# A nanobody against an RNase III domain protein from Sporothrix schenckii

How does a small binder hold a surface where greasy side chains lie among charged ones, and helices border flexible chain ends? It has to cover the nonpolar atoms while leaving the charges with partners or with water. That is the problem posed by this site on an RNase III domain-containing protein from Sporothrix schenckii. All structures and binding outcomes here are predictions from modelled complexes, not measurements.

Target sequence: MKAPFSIQQPKDPRRSVWVVNEDPARLDRMYEKLLGPQLARNLPDELKWLAVTHKSFDNGRRGFNTRLAFFGRMILASETTRAIMSRPAAGAADAGQADAALADPYGREPFSHPALDNVDKLSTAQPHDYATPAKLTMLARDVGLPGVVRWKPRMPDNLEGSGITTVMTSTLYAIIGAVALHHGAAAANRIVQERIINYLAQ

Starting nanobody (VHH): EVQLVESGGGLVQPGGSLRLSCVGSGRTSDFDAAGWYRQAPGQEPEFLARIFRSGNTYYADSVKGRFTISRDLAKSTVYLQMDYLKPEDTAVYYCNAFVARREGFAWGQGTQVTVSS

The two are predicted to dock like this:
């Protein structure tokens, strides 16, 4: 099931080497598709490039996105957890029937608070199960990320075996981290909910 | 194994309409999402539209309002209705489907759409 075209990186047939994007307009179009035009326009160019630069690019001699990706991964995990807890409790009425069978022998009633109504969802769904690398890669491809990420695959003829999924997901994390660094956590949380979780939960 | 076959391409005048079809075979119940891409000569592939398992849709800005993705689950078919076609829409159109169990995409071979007077 191979793609009929490569959307990863253009190859220069005259040189037979892996070529990375150098066109800032291609990069800007990807950012607009992912973040919307306002946030994309307001990111500094240096940060835009840093966020899409994987450590494999230029043998790591350039700045690269590993620390941004770590930061953005934590933000995505937190916002995914919040999204899971914010979904309506589908079985709340059914759960009330089971509670009578578990009654405390001393007549104490279970603690109940509206903020806790959805906590049990976390025992059946985790952030990494909801925003899987595969689903994040689907988003990355649809916004054109493979065409602008700067990386060097170990096997240019086998991008899956070279770790393209890891590169795409870490780059998405790094972009989230870049938004948080420049625009603040509230903007990053909004982008994660509106642009990433909303896409994946569809 | 999953296979996708596009059809419905052809020559159309500016302002005209076409409907593309993408028929899946094999384990099509494994699709989590389906979508359409296009590629014109000398240009990068362009995402157009996605339809998710929920039935919700997502469109690229370049085609929003002119193109409509839909599906017929009984026929394992995804459609792209293209209206108000422009010469810039000339490209090979590809469908794909995302298969989460395989962590990957299945692609069709493409169908040519040419918009010319």
């Amino acid at each position: 099931m191979k793609a009929p075209f490569s959307i990863q990186q253009p190859k220069d047939p005259r040189r037979s080497v892996w070529v990375v994007n150098e066109d800032p307009a291609r990069l800007d179009r990807m950012y607009e598709k992912l973040l919307g035009p306002q946030l994309a326009r307001n990111l500094p160019d240096e940060l835009k490039w840093l966020a899409v630069t994987h450590k494999s690019f230029d043998n790591g001699r350039r700045g690269f996105n590993t620390r941004l990706a770590f930061f953005g991964r934590m933000i995505l995990a937190s916002e995914t957890t919040r999204a899971i807890m914010s979904r309506p409790a589908a079985g709340a009425a059914d759960a009330g029937q089971a509670d009578a069978a578990l009654a405390d022998p001393y007549g104490r009633e279970p603690f109940s608070h509206p903020a806790l109504d959805n906590v049990d969802k976390l025992s059946t769904a985790q952030p990494h199960d909801y925003a899987t690398p595969a689903k994040l890669t689907m988003l990355a491809r649809d916004v054109g990320l493979p065409g602008v990420v700067r990386w060097k695959p170990r096997m240019p003829d086998n991008l899956e075996g070279s770790g393209i999924t890891t590169v795409m997901t870490s780059t998405l994390y790094a972009i989230i981290g870049a938004v948080a660094l420049h625009h603040g956590a509230a903007a990053a949380n909004r982008i994660v909910q509106e642009r990433i979780i909303n896409y994946l939960a569809q | 194994e999953v296979q996708l076959v596009e059809s419905g391409g052809g020559l159309v005048q500016p302002g005209g309409s076409l409907r593309l079809s993408c028929v899946g075979s094999g384990r099509t119940s494994d699709f989590d999402a389906a979508g359409w891409y296009r590629q014109a000569p000398g240009q990068e592939p362009e995402f157009l539209a996605r339809i998710f398992r929920s039935g919700n849709t997502y469109y690229a800005d370049s085609v929003k309002g002119r193109f409509t993705i839909s599906r017929d689950l009984a026929k394992s078919t995804v459609y792209l209705q293209m209206d108000y076609l422009k010469p810039e829409d000339t490209a090979v159109y590809y469908c794909n489907a995302f298969v989460a169990r395989r962590e990957g995409f299945a692609w069709g071979q493409g169908t040519q759409v040419t918009v010319s007077s």

Numbering runs sequentially along each chain, without an antibody numbering scheme. Every change is to the binder, and each round is compared with the working design, the best one so far.

At the start, binder framework residues Y37, P45, Y94 and W107 gather around target F5. In CDR2, binder R50 pairs with target D142, while F52 and N56 meet the target's C-terminal end. In CDR3, binder F98 and F105 rest on the helix carrying target M138.

## CDR2 and the target's C-terminal end

Q: Is the F52Y variant predicted to be a stronger binder?

A: No, it is predicted to be far weaker, and is dropped. Binder F52 lies against target Y199 and Q202. Tyrosine adds only a hydroxyl, yet the complex can no longer be modelled with confidence. The site may lack room or a hydrogen-bond partner for that polar tip.

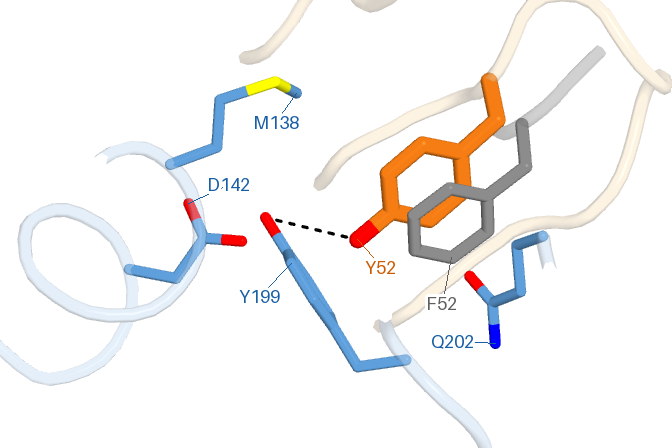
F52Y near target M138, D142, Y199 and Q202, with the old side chain gray, the new one orange and target residues blue. Throughout, dashed lines are the polar contacts of just the one model drawn; the text goes by what most predictions agree on, which may be fewer bonds.

Q: What is the predicted binding consequence of F52L?

A: Greatly reduced binding, so F52 stays. Leucine keeps this CDR2 position nonpolar, but no reliable pose emerges. A shorter, branched side chain probably cannot replace the flat ring against target Y199 and Q202.

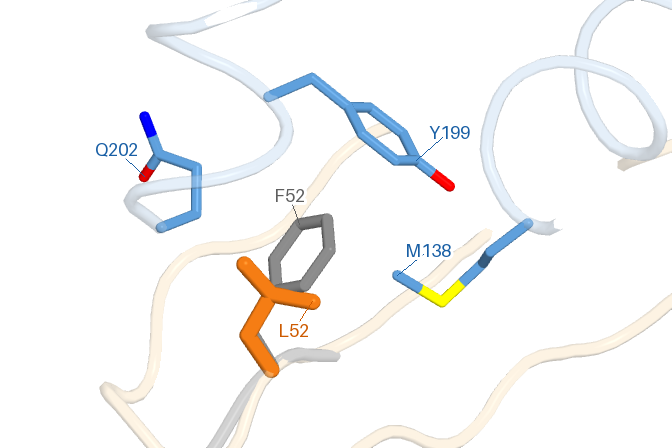
F52L, laid onto the earlier design's pose, with target M138, Y199 and Q202.

Q: What does S54V do to the binder's predicted affinity?

A: It lowers it, and the change is discarded. Serine and valine both merely graze target Q202, so the extra nonpolar surface finds little to cover. Elsewhere, binder F52 gains contact with target M138 and binder D61 forms a salt bridge with target R195, while binder F98 leaves target K135. These mixed shifts do not clearly explain the decline.

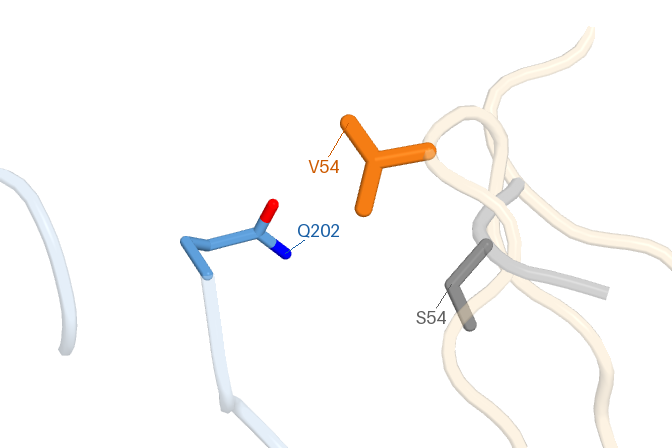
S54V beside target Q202.

Q: Is the F52M variant predicted to bind worse than the working design?

A: Yes, far worse, and it is set aside. Methionine is hydrophobic and flexible, but gives no trustworthy placement of the binder. Taken with tyrosine and leucine, this suggests that the surface at target Y199 and Q202 prefers an aromatic ring without a polar tip.

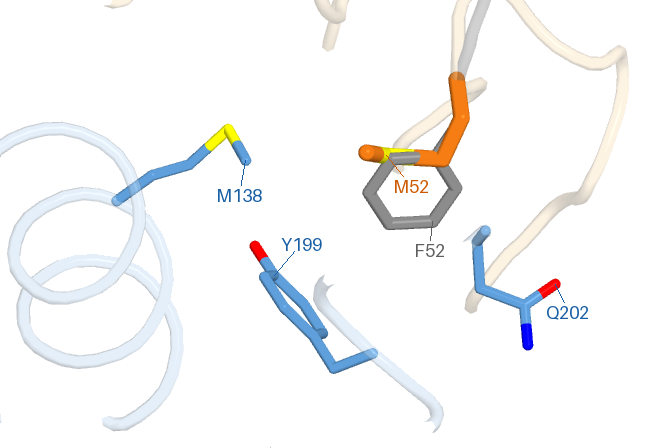
F52M, overlaid on the earlier design's pose, with target M138, Y199 and Q202.

## The CDR loops around the target's central helix

Q: Is F52P + S54F + R102G + F105W predicted to be a stronger binder?

A: No, it is predicted to be much weaker, with no dependable pose, and none of it is kept. In CDR2, proline removes the ring facing target Y199, and a bulky phenylalanine replaces a serine at the edge. In CDR3, R102 has no steady contact to lose, while tryptophan enlarges the ring resting on target M138 and R141. Losing binder F52 could be enough, but the effects cannot be separated.

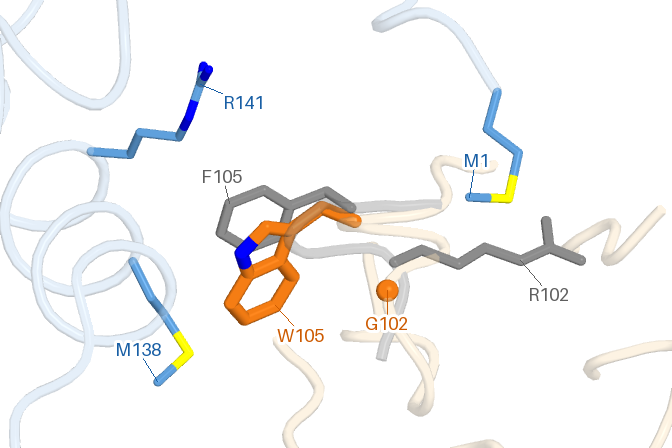
F105W and R102G, placed on the earlier design's pose, with target M1, M138 and R141.

Q: What is the predicted binding consequence of D30S?

A: Enhanced binding, and this variant becomes the working design. Neither aspartate nor serine at this CDR1 position touches the target steadily, so the effect is presumably indirect, through loop shape or the loss of a negative charge.

Binder D61 gains a salt bridge with target R195. Binder F98 trades target K135 for T137, and binder E103 trades packing on target A134 for a hydrogen bond to T165. Binder Y37 loses its contact with target F5.

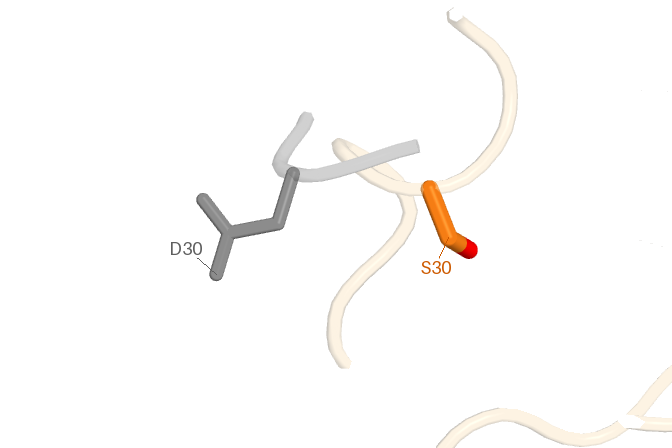
D30S, with no target residue close enough to be drawn.

Q: What does F105I do to predicted affinity?

A: Nothing meaningful; it holds steady, and F105 is retained. The CDR3 phenylalanine packs against target M138 and R141, whereas the smaller isoleucine only brushes target M1, A134 and M138.

The binder also shifts. Its Y37 settles on target F5 and R141, and its F98 returns to target K135. Binder A33 leaves target M138, and the salt bridges from binder E44 to target R29 and binder D61 to target R195 disappear. The new packing may offset the losses.

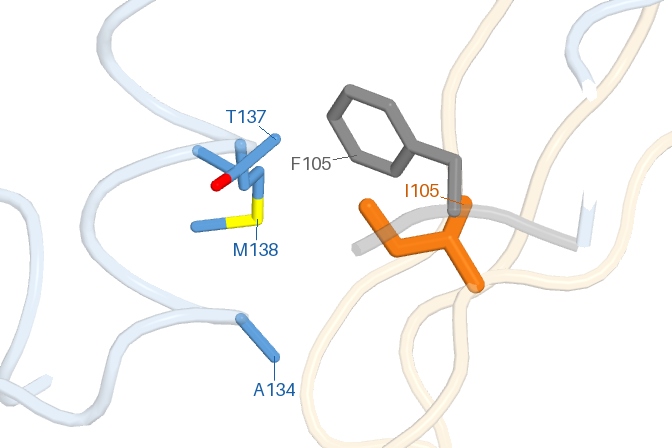
F105I with target A134, T137 and M138, the old binder laid onto the new pose.

Q: Is the R50N variant predicted to bind worse than the working design?

A: Yes, far worse, so R50 stays. This CDR2 arginine lies along target M138 and forms a salt bridge with target D142. Asparagine is short and neutral, and with it the model finds no convincing pose. The likely cost is losing both the charge pairing and the packing that one long side chain supplies.

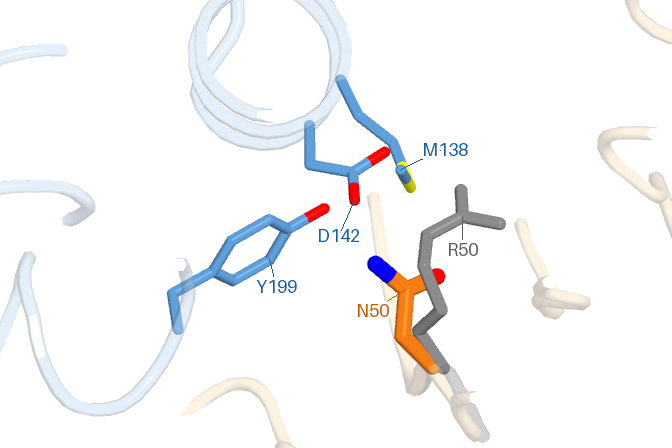
R50N, set on the earlier design's pose, with target M138, D142 and Y199.

Q: Is N56S + A100Y + G104P + F105L predicted to be a stronger binder?

A: No, it is predicted to be far weaker and is abandoned. Serine shortens the CDR2 side chain that hydrogen-bonds to target Q202, and leucine removes the CDR3 ring on target M138 and R141. Binder A100 and G104 have no steady contacts, but a large tyrosine and a rigid proline could reshape their loop. With the pose now uncertain, no single cause can be named.

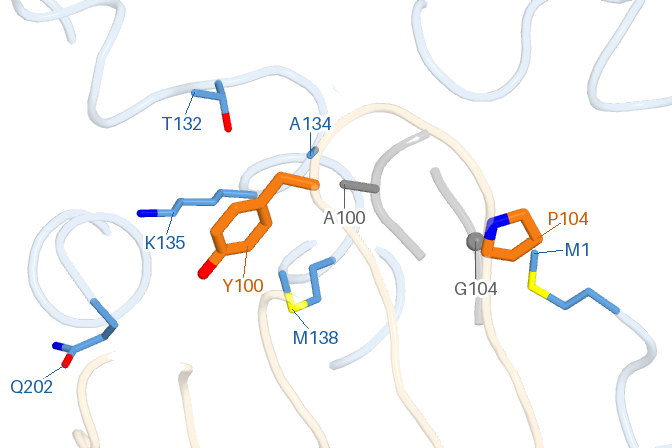
A100Y and G104P, laid onto the earlier design's pose, with target M1, T132, A134, K135, M138 and Q202.

Q: What is the predicted binding consequence of R50K + N56A + Y58G + F105I?

A: Sharply reduced binding, with no credible pose, so the working design stands. Lysine keeps the charge facing target D142 but lacks arginine's broad hydrogen-bonding head. Alanine cannot make the side-chain hydrogen bond to target Q202, and glycine removes the ring packed on target Y199. Since F105I alone is tolerated, suspicion falls on the CDR2 changes or on the combination.

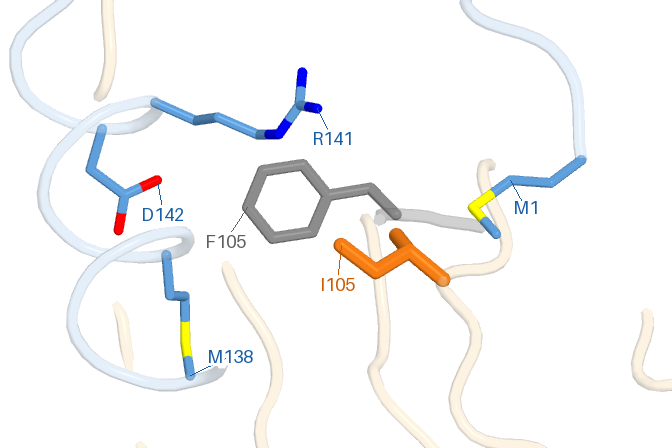
F105I, overlaid on the earlier design's pose, with target M1, M138, R141 and D142.

Q: What does F52Y do to predicted affinity now that D30S is present?

A: It lowers it steeply again, and is not kept. Binder F52 here touches target M138 as well as Y199 and Q202, and tyrosine once more leaves the pose unresolved. The repeat supports the idea that a hydroxyl fits this spot poorly.

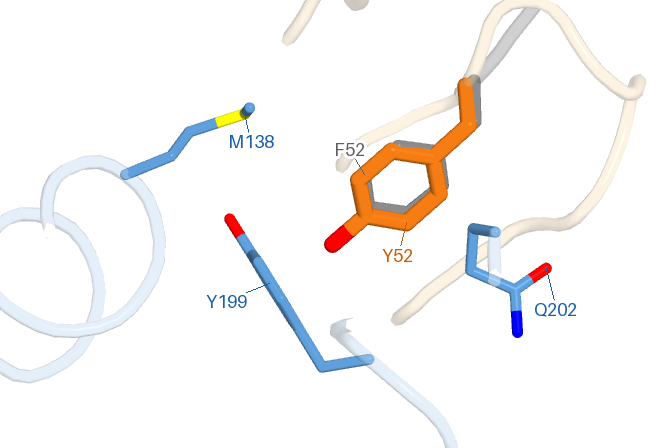
F52Y, placed on the earlier design's pose, with target M138, Y199 and Q202.

Q: Is A33M + S54K + E103D + G104A predicted to bind worse than the working design?

A: No, it is predicted to be far better, and all of these changes carry forward. In CDR1, alanine reaches only target M138, while methionine spans target K135, M138 and L200. A long, pliable side chain plausibly suits that patch, including the nonpolar stem of the lysine.

In CDR3, binder E103's hydrogen bond to target T165 gives way to D103 packing on and hydrogen-bonding to target T132. Binder A104 lightly touches target M1 and A134, where glycine has no steady contact. In CDR2, K54 gives up serine's faint contact with target Q202.

The pose shifts too. Binder Y37 packs on target F5 and R141 but loses its hydrogen bond to the R141 backbone. Binder Q39 hydrogen-bonds to the backbone of target S6, and binder E44 loses its packing and salt bridge with target R26. The credit belongs to the whole set, since no change is tested alone.

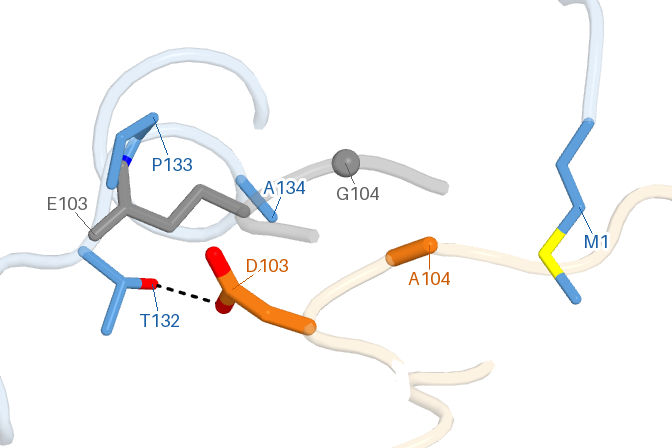
E103D and G104A with target M1, T132, P133 and A134, the old binder laid onto the new pose.

## The target's chain ends and the neighbouring helix

Q: Is the N56Y variant predicted to be a stronger binder?

A: No, it is predicted to bind about as well, and N56 stays. The CDR2 asparagine both packs on and hydrogen-bonds to target Q202, while tyrosine keeps only the packing. Either that hydrogen bond contributes little or the larger ring makes up for it.

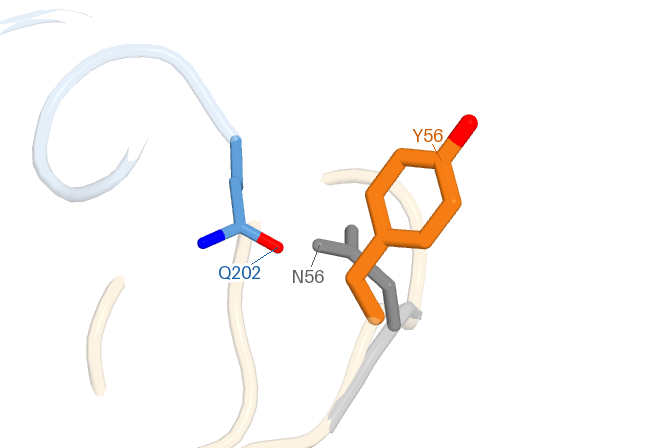
N56Y beside target Q202.

Q: What is the predicted binding consequence of Y58F + F98R + A104G + F105L?

A: Greatly reduced binding, without a reliable pose, so the set is dropped. Binder Y58, which rests on target Y199, loses its hydroxyl. In CDR3, arginine puts a positive charge where F98 packs on target K135, which could cause repulsion. Glycine removes a light touch on target M1 and A134, and leucine replaces the ring on target A134 and M138. Any of these may contribute.

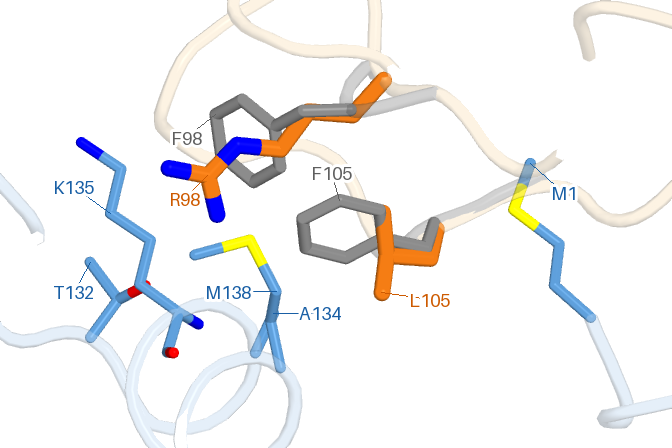
F105L and F98R, set on the earlier design's pose, with target M1, T132, A134, K135 and M138.

Q: What does R102K do to predicted affinity?

A: Nothing meaningful, and R102 is retained. Both side chains only skim target M1. The swap preserves positive charge at the fringe of CDR3, where the exact shape seems to matter little.

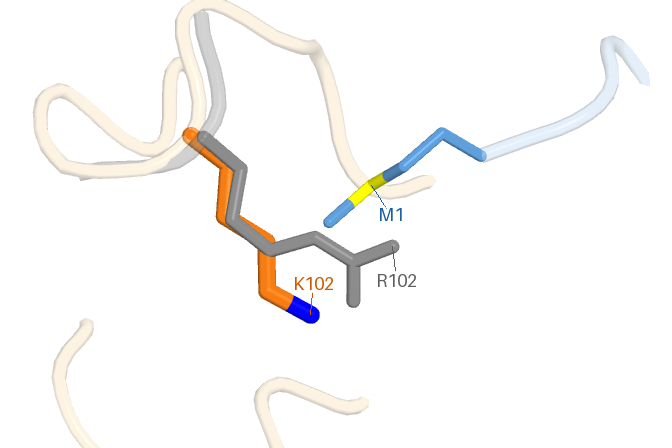
R102K beside target M1.

Q: Is M33I + K54Q + F98W + A106R predicted to bind worse than the working design?

A: Yes, far worse, and it is not adopted. Binder M33 packs on target K135, M138 and L200, which the shorter, branched isoleucine only grazes. Binder Q54 picks up a faint contact with target Q202. The bulkier W98 and R106 keep their predecessors' partners, target K135 and M1 respectively.

In the framework, binder Y37 gains a hydrogen bond to the backbone of target D142, and binder E44 regains its salt bridge with target R26. Packing is lost between binder Q39 and target S6, binder E44 and target G147, and binder W107 and target R141. Looser packing at position 33 is a plausible cause, though it is not isolated.

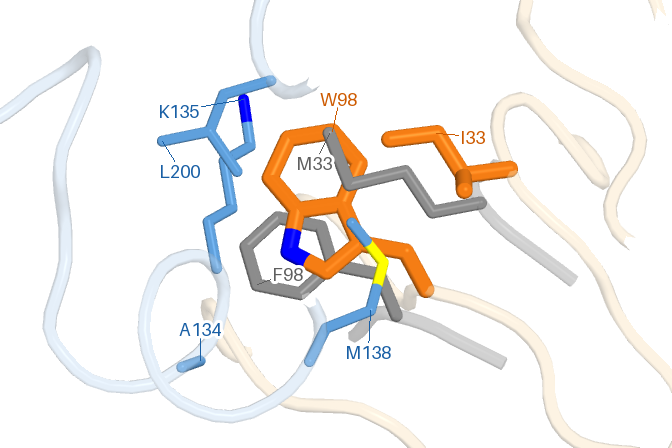
M33I and F98W with target A134, K135, M138 and L200.

## What this target wants from a binder

The best design carries D30S + A33M + S54K + E103D + G104A. It is predicted to bind far better than the start, with a confidently modelled interface.

Final sequence: EVQLVESGGGLVQPGGSLRLSCVGSGRTSSFDMAGWYRQAPGQEPEFLARIFRKGNTYYADSVKGRFTISRDLAKSTVYLQMDYLKPEDTAVYYCNAFVARRDAFAWGQGTQVTVSS

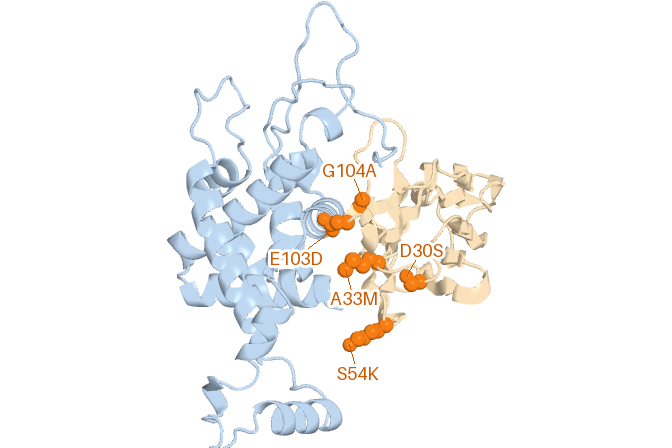
The whole final complex, with the target pale blue, the binder pale orange and side chains that differ from the start as orange spheres.

The predictions favor a binder that covers target M138 and pairs with nearby D142. The clearest preferences are in CDR2: arginine at binder position 50 for the salt bridge, and phenylalanine at 52 against target Y199 and Q202. The favored design also has a long nonpolar side chain at 33 reaching target L200, a short acidic one at 103 meeting target T132, and rings at 58, 98 and 105, though support for these comes largely from combined changes. Its framework, unchanged throughout, holds target F5 with Y37, Q39, P45, Y94 and W107.

Serine is favored over aspartate at binder position 30, despite making no steady contact. Tyrosine at 56, lysine at 102 and, in an earlier design, isoleucine at 105 are tolerated without predicted gain. The predictions argue against a hydroxyl or a non-aromatic side chain at 52, a short neutral one at 50, valine at 54, and altering several established contacts at once.